The target is a death-on-curing family toxin from a type II toxin-antitoxin system in Micrococcaceae. Its binding site is mostly helical, with nonpolar side chains interspersed with polar and charged ones.

Target sequence: MGHDVYESLELKAAVLLESAARNHPLVDGNKRTSWTLMVLFLWLNGYRHDFGTDSAFDLVVGVAEGRLSLEESSARIGARMVRREG

The starting design was a 67-residue minibinder with three helices: NDPFEFTNITKKEFKEFFDLLNEVVKKVEKETAGMGLGIKEFPEVVMKEVEKDPEVKKKLKEYFSKF

A model of the two together, with the target as the first chain:
Amino acid sequence: MGHDVYESLELKAAVLLESAARNHPLVDGNKRTSWTLMVLFLWLNGYRHDFGTDSAFDLVVGVAEGRLSLEESSARIGARMVRREG
Amino acid sequence: NDPFEFTNITKKEFKEFFDLLNEVVKKVEKETAGMGLGIKEFPEVVMKEVEKDPEVKKKLKEYFSKF
């Protein structure tokens, strides 16, 4: 059963978060907007998240500061994605 | 291959998309400044604000479909 890694939802979410966080470095609100964008992406794709406040902050800051690879951020997002059950 | 090369969104479109969402985010930040909203609650408020404006909602959905 092959899966296209480039089409995984958590990888797309990680790319989205990284793209947003790097758009305007060090601007107040850029991290918050980037996080909000990623959360909205998951929501519209049928998911919510169960990140704690600290783990959410660590993810966003780590991505924005270039400390997390796409593999790492994708894995963290995938571990915290929760399917929405209307 | 570069993950960005597998999306259908251009750099210009992404900037427009980001700026659109950032306008909503800044509005919500101003309206909720005294409420102490955290990183978990803030996107929910933004979503409710987006729902109030069908044009913004439509544009955000269009941009998300390109990912």

All structures and rankings here come from computation, with no affinity measured. Each round was compared with the parent sequence, the best design up to that point, and swaps were kept only if they improved on it.

### Round 1: D19E, N22S

D19E with N22S scored level with the parent sequence. Both sat in binder helix 1, where position 19 had no steady contact either way. Serine gave up asparagine's hydrogen bond to target T33 and only grazed it, suggesting that bond was dispensable.

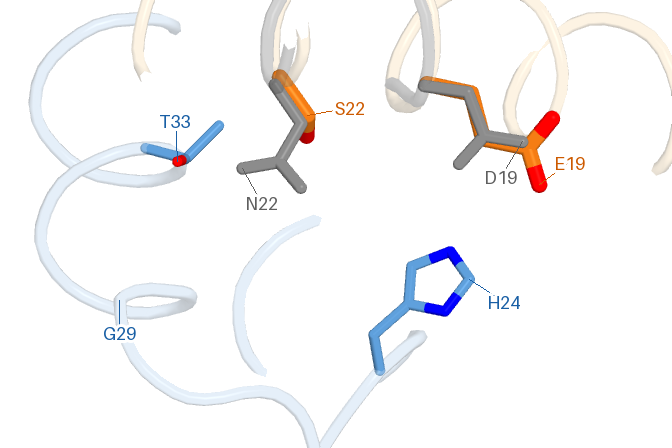
N22S and D19E with target H24, G29 and T33, showing old side chains in gray, new ones in orange and target residues in blue. Throughout, dashed lines are the polar contacts of just the one model drawn; the text follows the consensus of the predictions, so the two can differ.

### Round 2: F64L

F64L left predicted binding about the same. In helix 3, phenylalanine lay against target L37, L40, F41 and L44. Leucine reached only the last two, but a smaller hydrophobic group apparently sufficed.

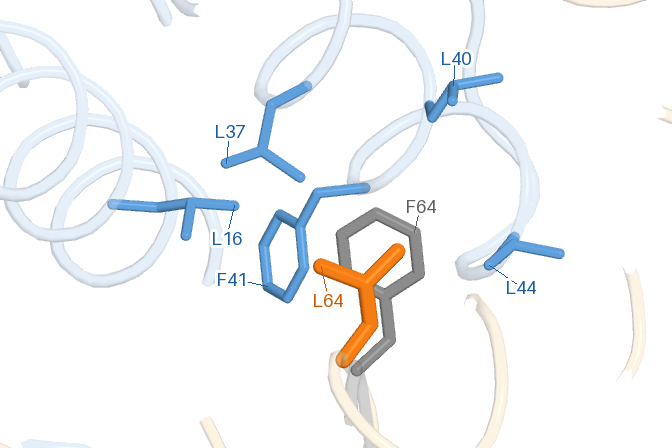
F64L with target L16, L37, L40, F41 and L44.

### Round 3: F6K, K40N, F67I

Together, F6K, K40N and F67I were predicted to bind more tightly, and all were kept. Loop position 6 lost its contact with target Y6. In helix 2, lysine had only brushed the surface, whereas N40 met target H49 and hydrogen-bonded to the backbone of target F51. The terminal I67 lost a backbone hydrogen bond to target K12 but rested against target K12, L16 and F41. No one swap can take the credit.

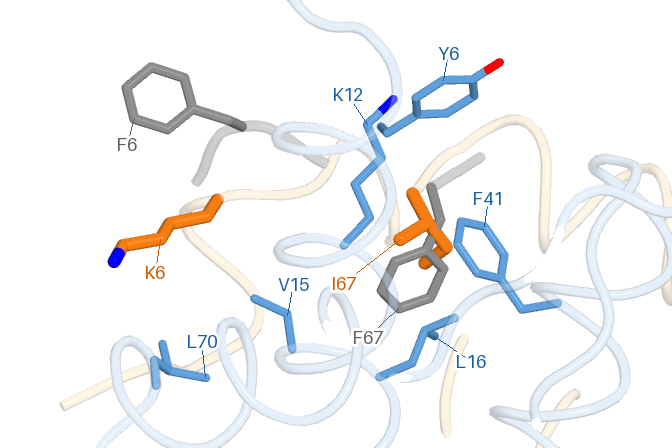
F67I and F6K with target Y6, K12, L16 and F41.

### Round 4: I39V, P43Y

The I39V and P43Y variant scored far below the parent sequence. In helix 2, I39 had touched target W35, T53, A56 and F57, while P43 sat against target T36 and V39. The variant could not be placed reliably. Tyrosine may have been too large for proline's space.

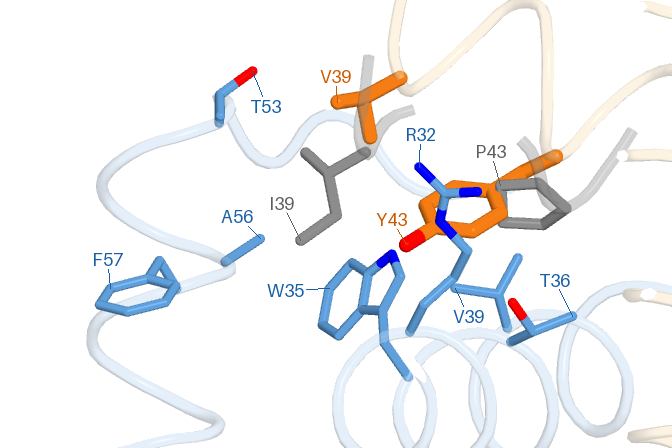
P43Y and I39V with target W35, T36, V39 and T53.

### Round 5: F18S, I39A, F42Q

F18S, I39A and F42Q gave what was expected to be a much weaker binder. No dependable pose emerged. F18 had covered target A20, H24 and T33, I39 the patch around target W35, and F42 target R32. Stripping three large nonpolar groups at once probably removed too much buried surface.

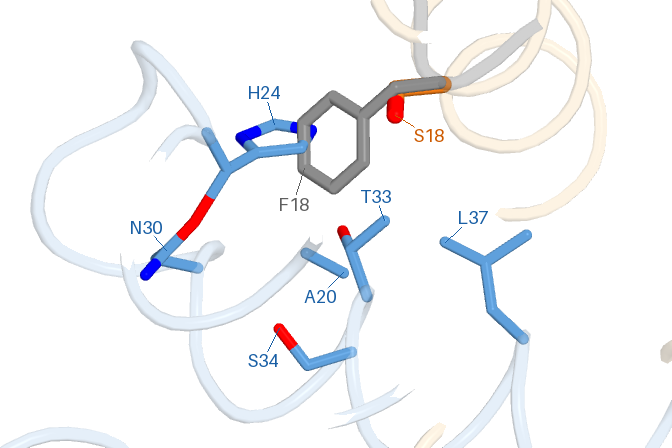
F18S with target A20, H24 and T33.

### Round 6: P43L, V46M

With P43L and V46M, the design was predicted to bind far more weakly. Both original helix 2 residues leaned on target T36, and the variant had no trustworthy placement. Larger side chains may have pushed the helices apart.

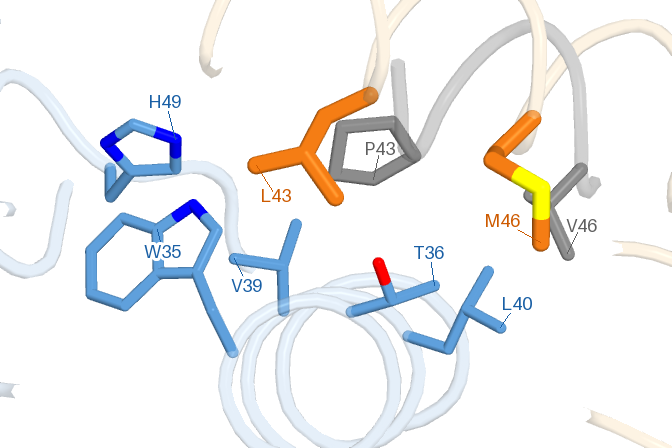
P43L and V46M with target T36, V39 and L40.

### Round 7: F4L

F4L scored above the parent sequence and was carried forward. Leucine touched target S19, as phenylalanine had. Nearby, binder P3 gained a backbone hydrogen bond to target Y6 and contact with target V15, and binder K6 reached target V5. The smaller residue perhaps let the N-terminal loop settle closer.

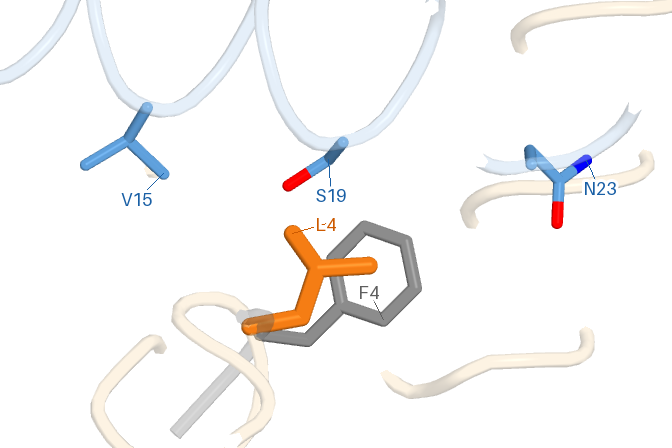
F4L with target V15, S19 and N23.

### Round 8: F17W

F17W made no clear difference to predicted binding. Either ring at this helix 1 position lay against target L16 and L37, so the extra bulk found no new partner.

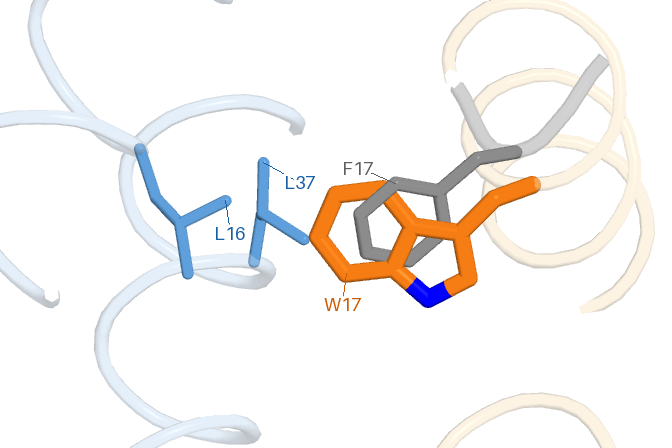
F17W with target L16 and L37.

### Round 9: F64L

On the updated parent sequence, F64L again scored about even. Leucine held on to target L16 and F41 while losing target L37, L40 and L44, so partial coverage of this patch seemed tolerable.

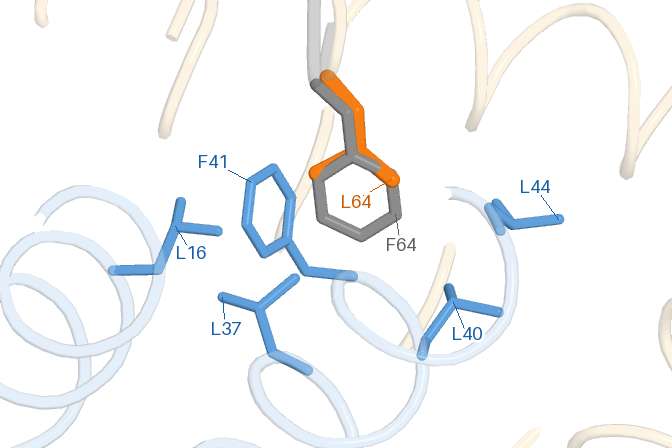
F64L with target L16, L37, L40, F41 and L44.

### Round 10: K6M, V46W, E51V

Combining K6M, V46W and E51V put the design far below the parent sequence. Position 6 shifted from target V5 and Y6 to target L11. In helix 2, W46 touched target L40 as well as T36, and V51 lost glutamate's hydrogen bond to target W43. Crowding at 46 would fit round 6, but the lost bond or altered loop could also be responsible.

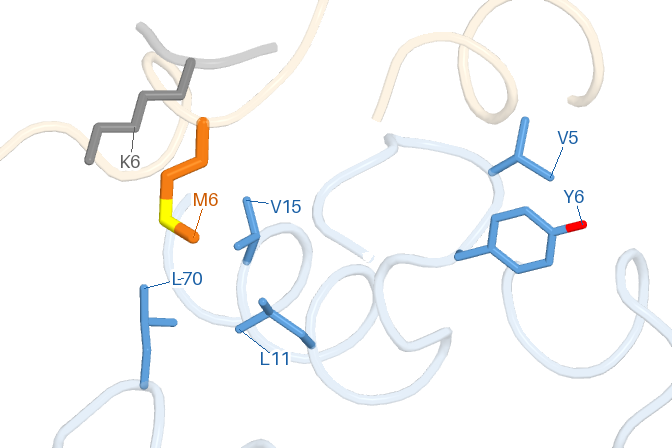
K6M with target V5, Y6 and L11.

### Round 11: I67Y

I67Y was expected to bind about as well as the parent sequence. Tyrosine retained contact with target K12 and L16, reached target F41 and added a hydrogen bond to the backbone of target K12. The contacts do not explain why this brought no gain.

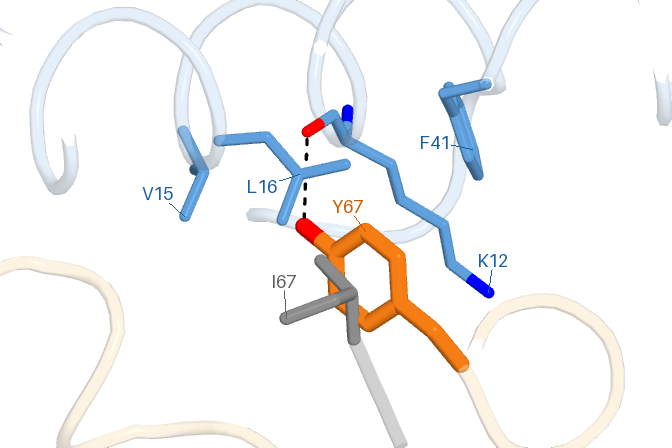
I67Y with target K12, V15, L16 and F41.

### Round 12: I39A, F64M

Predicted binding held steady with I39A and F64M. Alanine lost target T53 and A56 but kept its contact and backbone hydrogen bond with target W35. Methionine still covered target L40, F41 and L44. This suggests that I39A alone did not account for round 5.

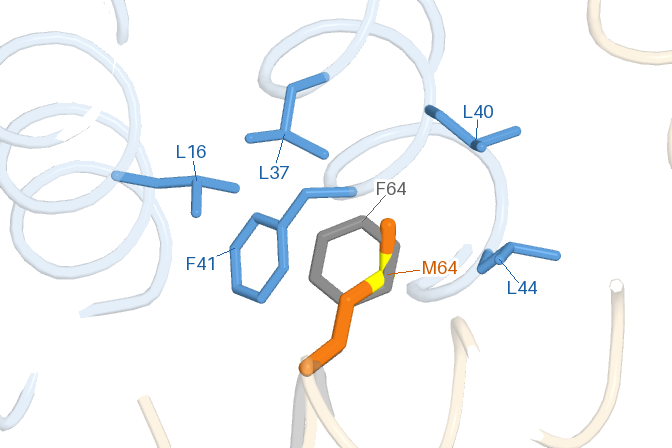
F64M with target L16, L37, L40, F41 and L44.

### Round 13: I39K

I39K was predicted to bind more weakly. The backbone hydrogen bond to target W35 survived, but the side chain left target W35, T53 and A56 for F57. Since alanine had been tolerated, a charge beside this largely nonpolar patch is a likelier cause than lost packing.

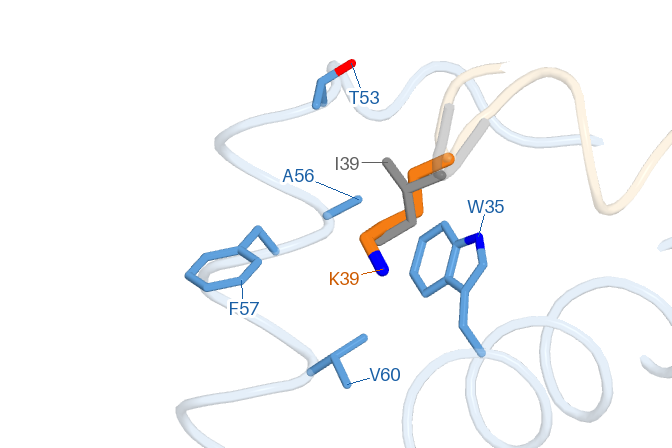
I39K with target W35, T53, A56 and F57.

### Round 14: N40W

N40W scored below the parent sequence. Tryptophan spread over target W35, G52, T53 and A56 and hydrogen-bonded to that threonine, but lost asparagine's bond to the backbone of target F51. A compact, well-placed amide apparently suited this spot better than a broad ring.

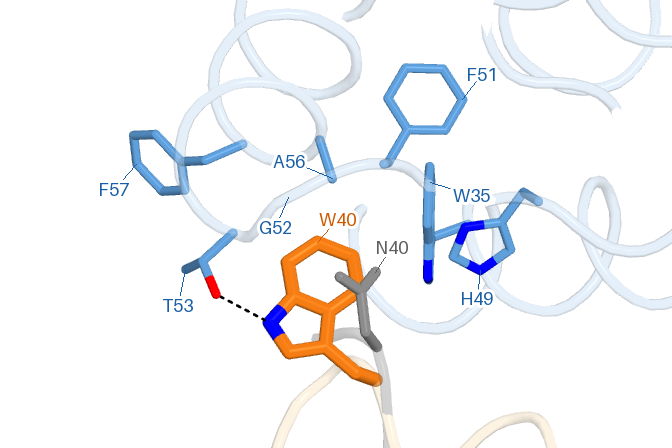
N40W with target W35, F51, G52, T53 and A56.

### Round 15: I67D

I67D yielded a weaker predicted binder. Isoleucine had nestled against target K12 and L16, with a backbone hydrogen bond to the lysine. Aspartate made no lasting contact despite their opposite charges, so this spot seems to reward nonpolar packing.

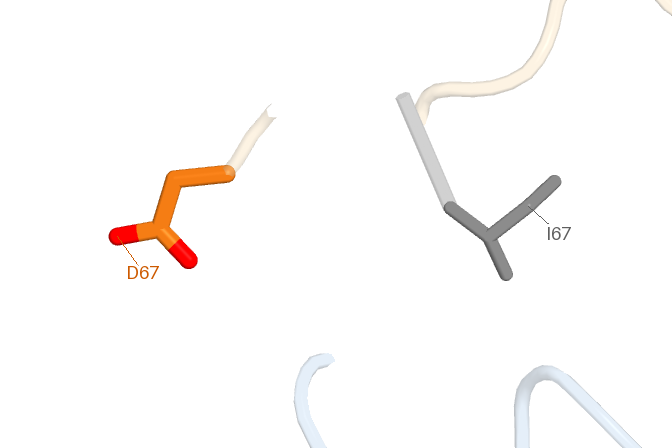
I67D, with the old binder laid onto the new pose and no target residue close enough to draw.

### Round 16: V25I

V25I was expected to be a stronger binder and became the parent sequence. In helix 1, valine had touched target T33 and T36, while isoleucine touched only the first. Binder D2 gained hydrogen bonds to target S19 and H24, although binder F14 and F18 lost some packing. The extra carbon may have adjusted how the helix sat, but the local contacts do not explain the gain.

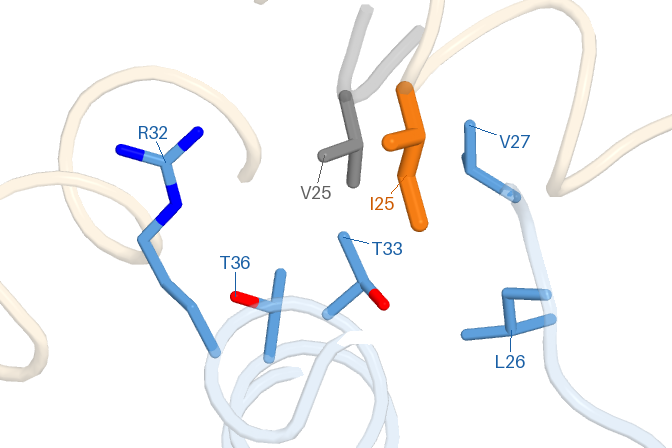
V25I with target R32, T33 and T36.

### Round 17: K57V, F64Y

The pair K57V and F64Y was predicted to bind more weakly. In helix 3, valine lost lysine's contact with target L44. Tyrosine kept all of phenylalanine's partners and added a hydrogen bond to the backbone of target L37, while binder D2 lost its hydrogen bonds. Either the shorter residue at 57 or a hydroxyl in a greasy patch could have been costly.

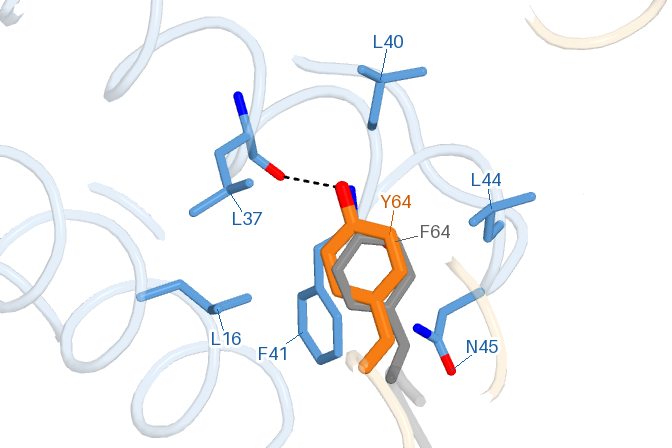
F64Y with target L16, L37, L40, F41 and L44.

### Round 18: F17L, P43A

F17L with P43A scored above the parent sequence, and both were kept. Their partners were unchanged: target L37 for position 17, and target T36 and V39 for position 43. Binder N1 gained a backbone hydrogen bond to target R22, and binder F14 regained target S19 and A20, while binder D2 lost its contacts. Alanine stays small and generally suits a helix better than proline, though its effect was not isolated.

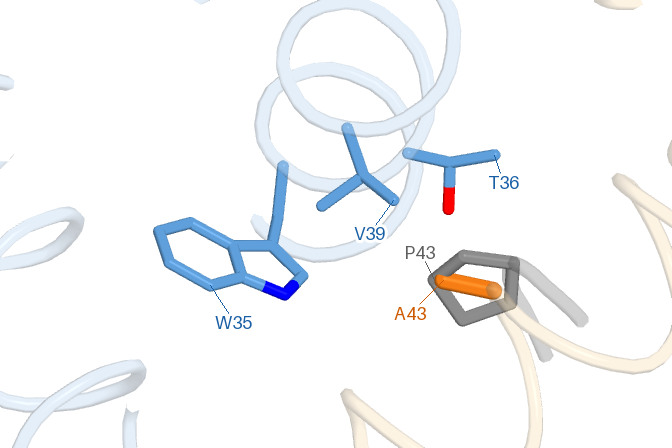
P43A with target W35, T36 and V39.

### Round 19: P3D, I67F

P3D and I67F together scored on a par with the parent sequence. Aspartate kept the backbone hydrogen bond to target Y6, but lost proline's packing against target V15 and E18 and brought a like charge near that glutamate. Position 67 exchanged target K12 for V15 while retaining target L16. The effects may have been small or offsetting.

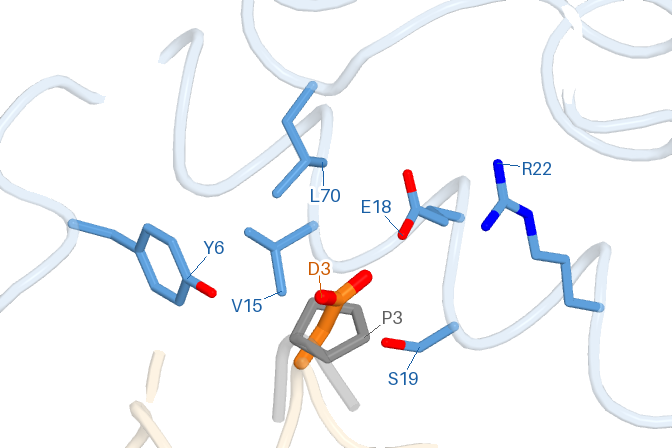
P3D with target Y6, V15 and E18.

### The final design and what the target wants

The best design came from round 18 and carried F4L, F6K, F17L, V25I, K40N, P43A and F67I. It scored far above the start, with a confidently predicted interface.

Final sequence: NDPLEKTNITKKEFKELFDLLNEVIKKVEKETAGMGLGINEFAEVVMKEVEKDPEVKKKLKEYFSKI

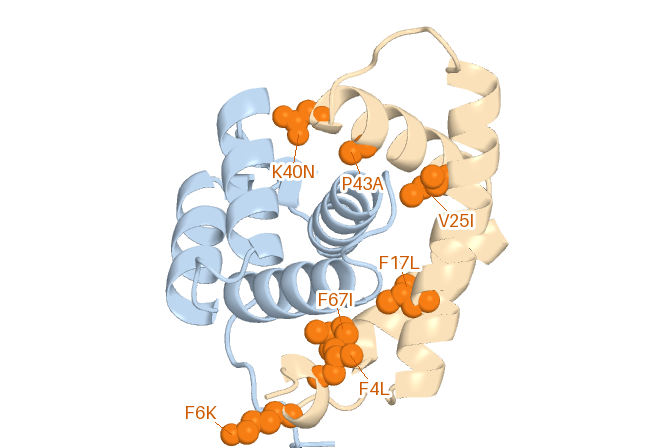
The final complex, with the target in pale blue, the binder in pale orange and side chains that differ from the start as orange spheres.

The predictions favor a hydrophobic face on helix 1, with binder F14, L17, F18, L21 and I25 covering the region around target A20, T33 and L37. In helix 3, position 64 meets the patch around target F41 and accepts phenylalanine, leucine or methionine. At the ends, the models favor leucine over phenylalanine at 4, and isoleucine or an aromatic residue at 67.

Along helix 2, they favor an uncharged residue at 39 beside target W35, asparagine at 40 for the backbone of target F51, and small side chains at 43 and 46 against target T36. The best design also retains binder E29 and F42 at target R32, and binder M47 and E51 at target W43, though none was tested alone.

The predictions argue against lysine at 39, tryptophan at 40 and aspartate at 67. With less certainty, because the swaps came in groups, they also disfavor bulk at 43 or 46, removing the rings at 18 and 42 together, and pairing valine at 57 with tyrosine at 64.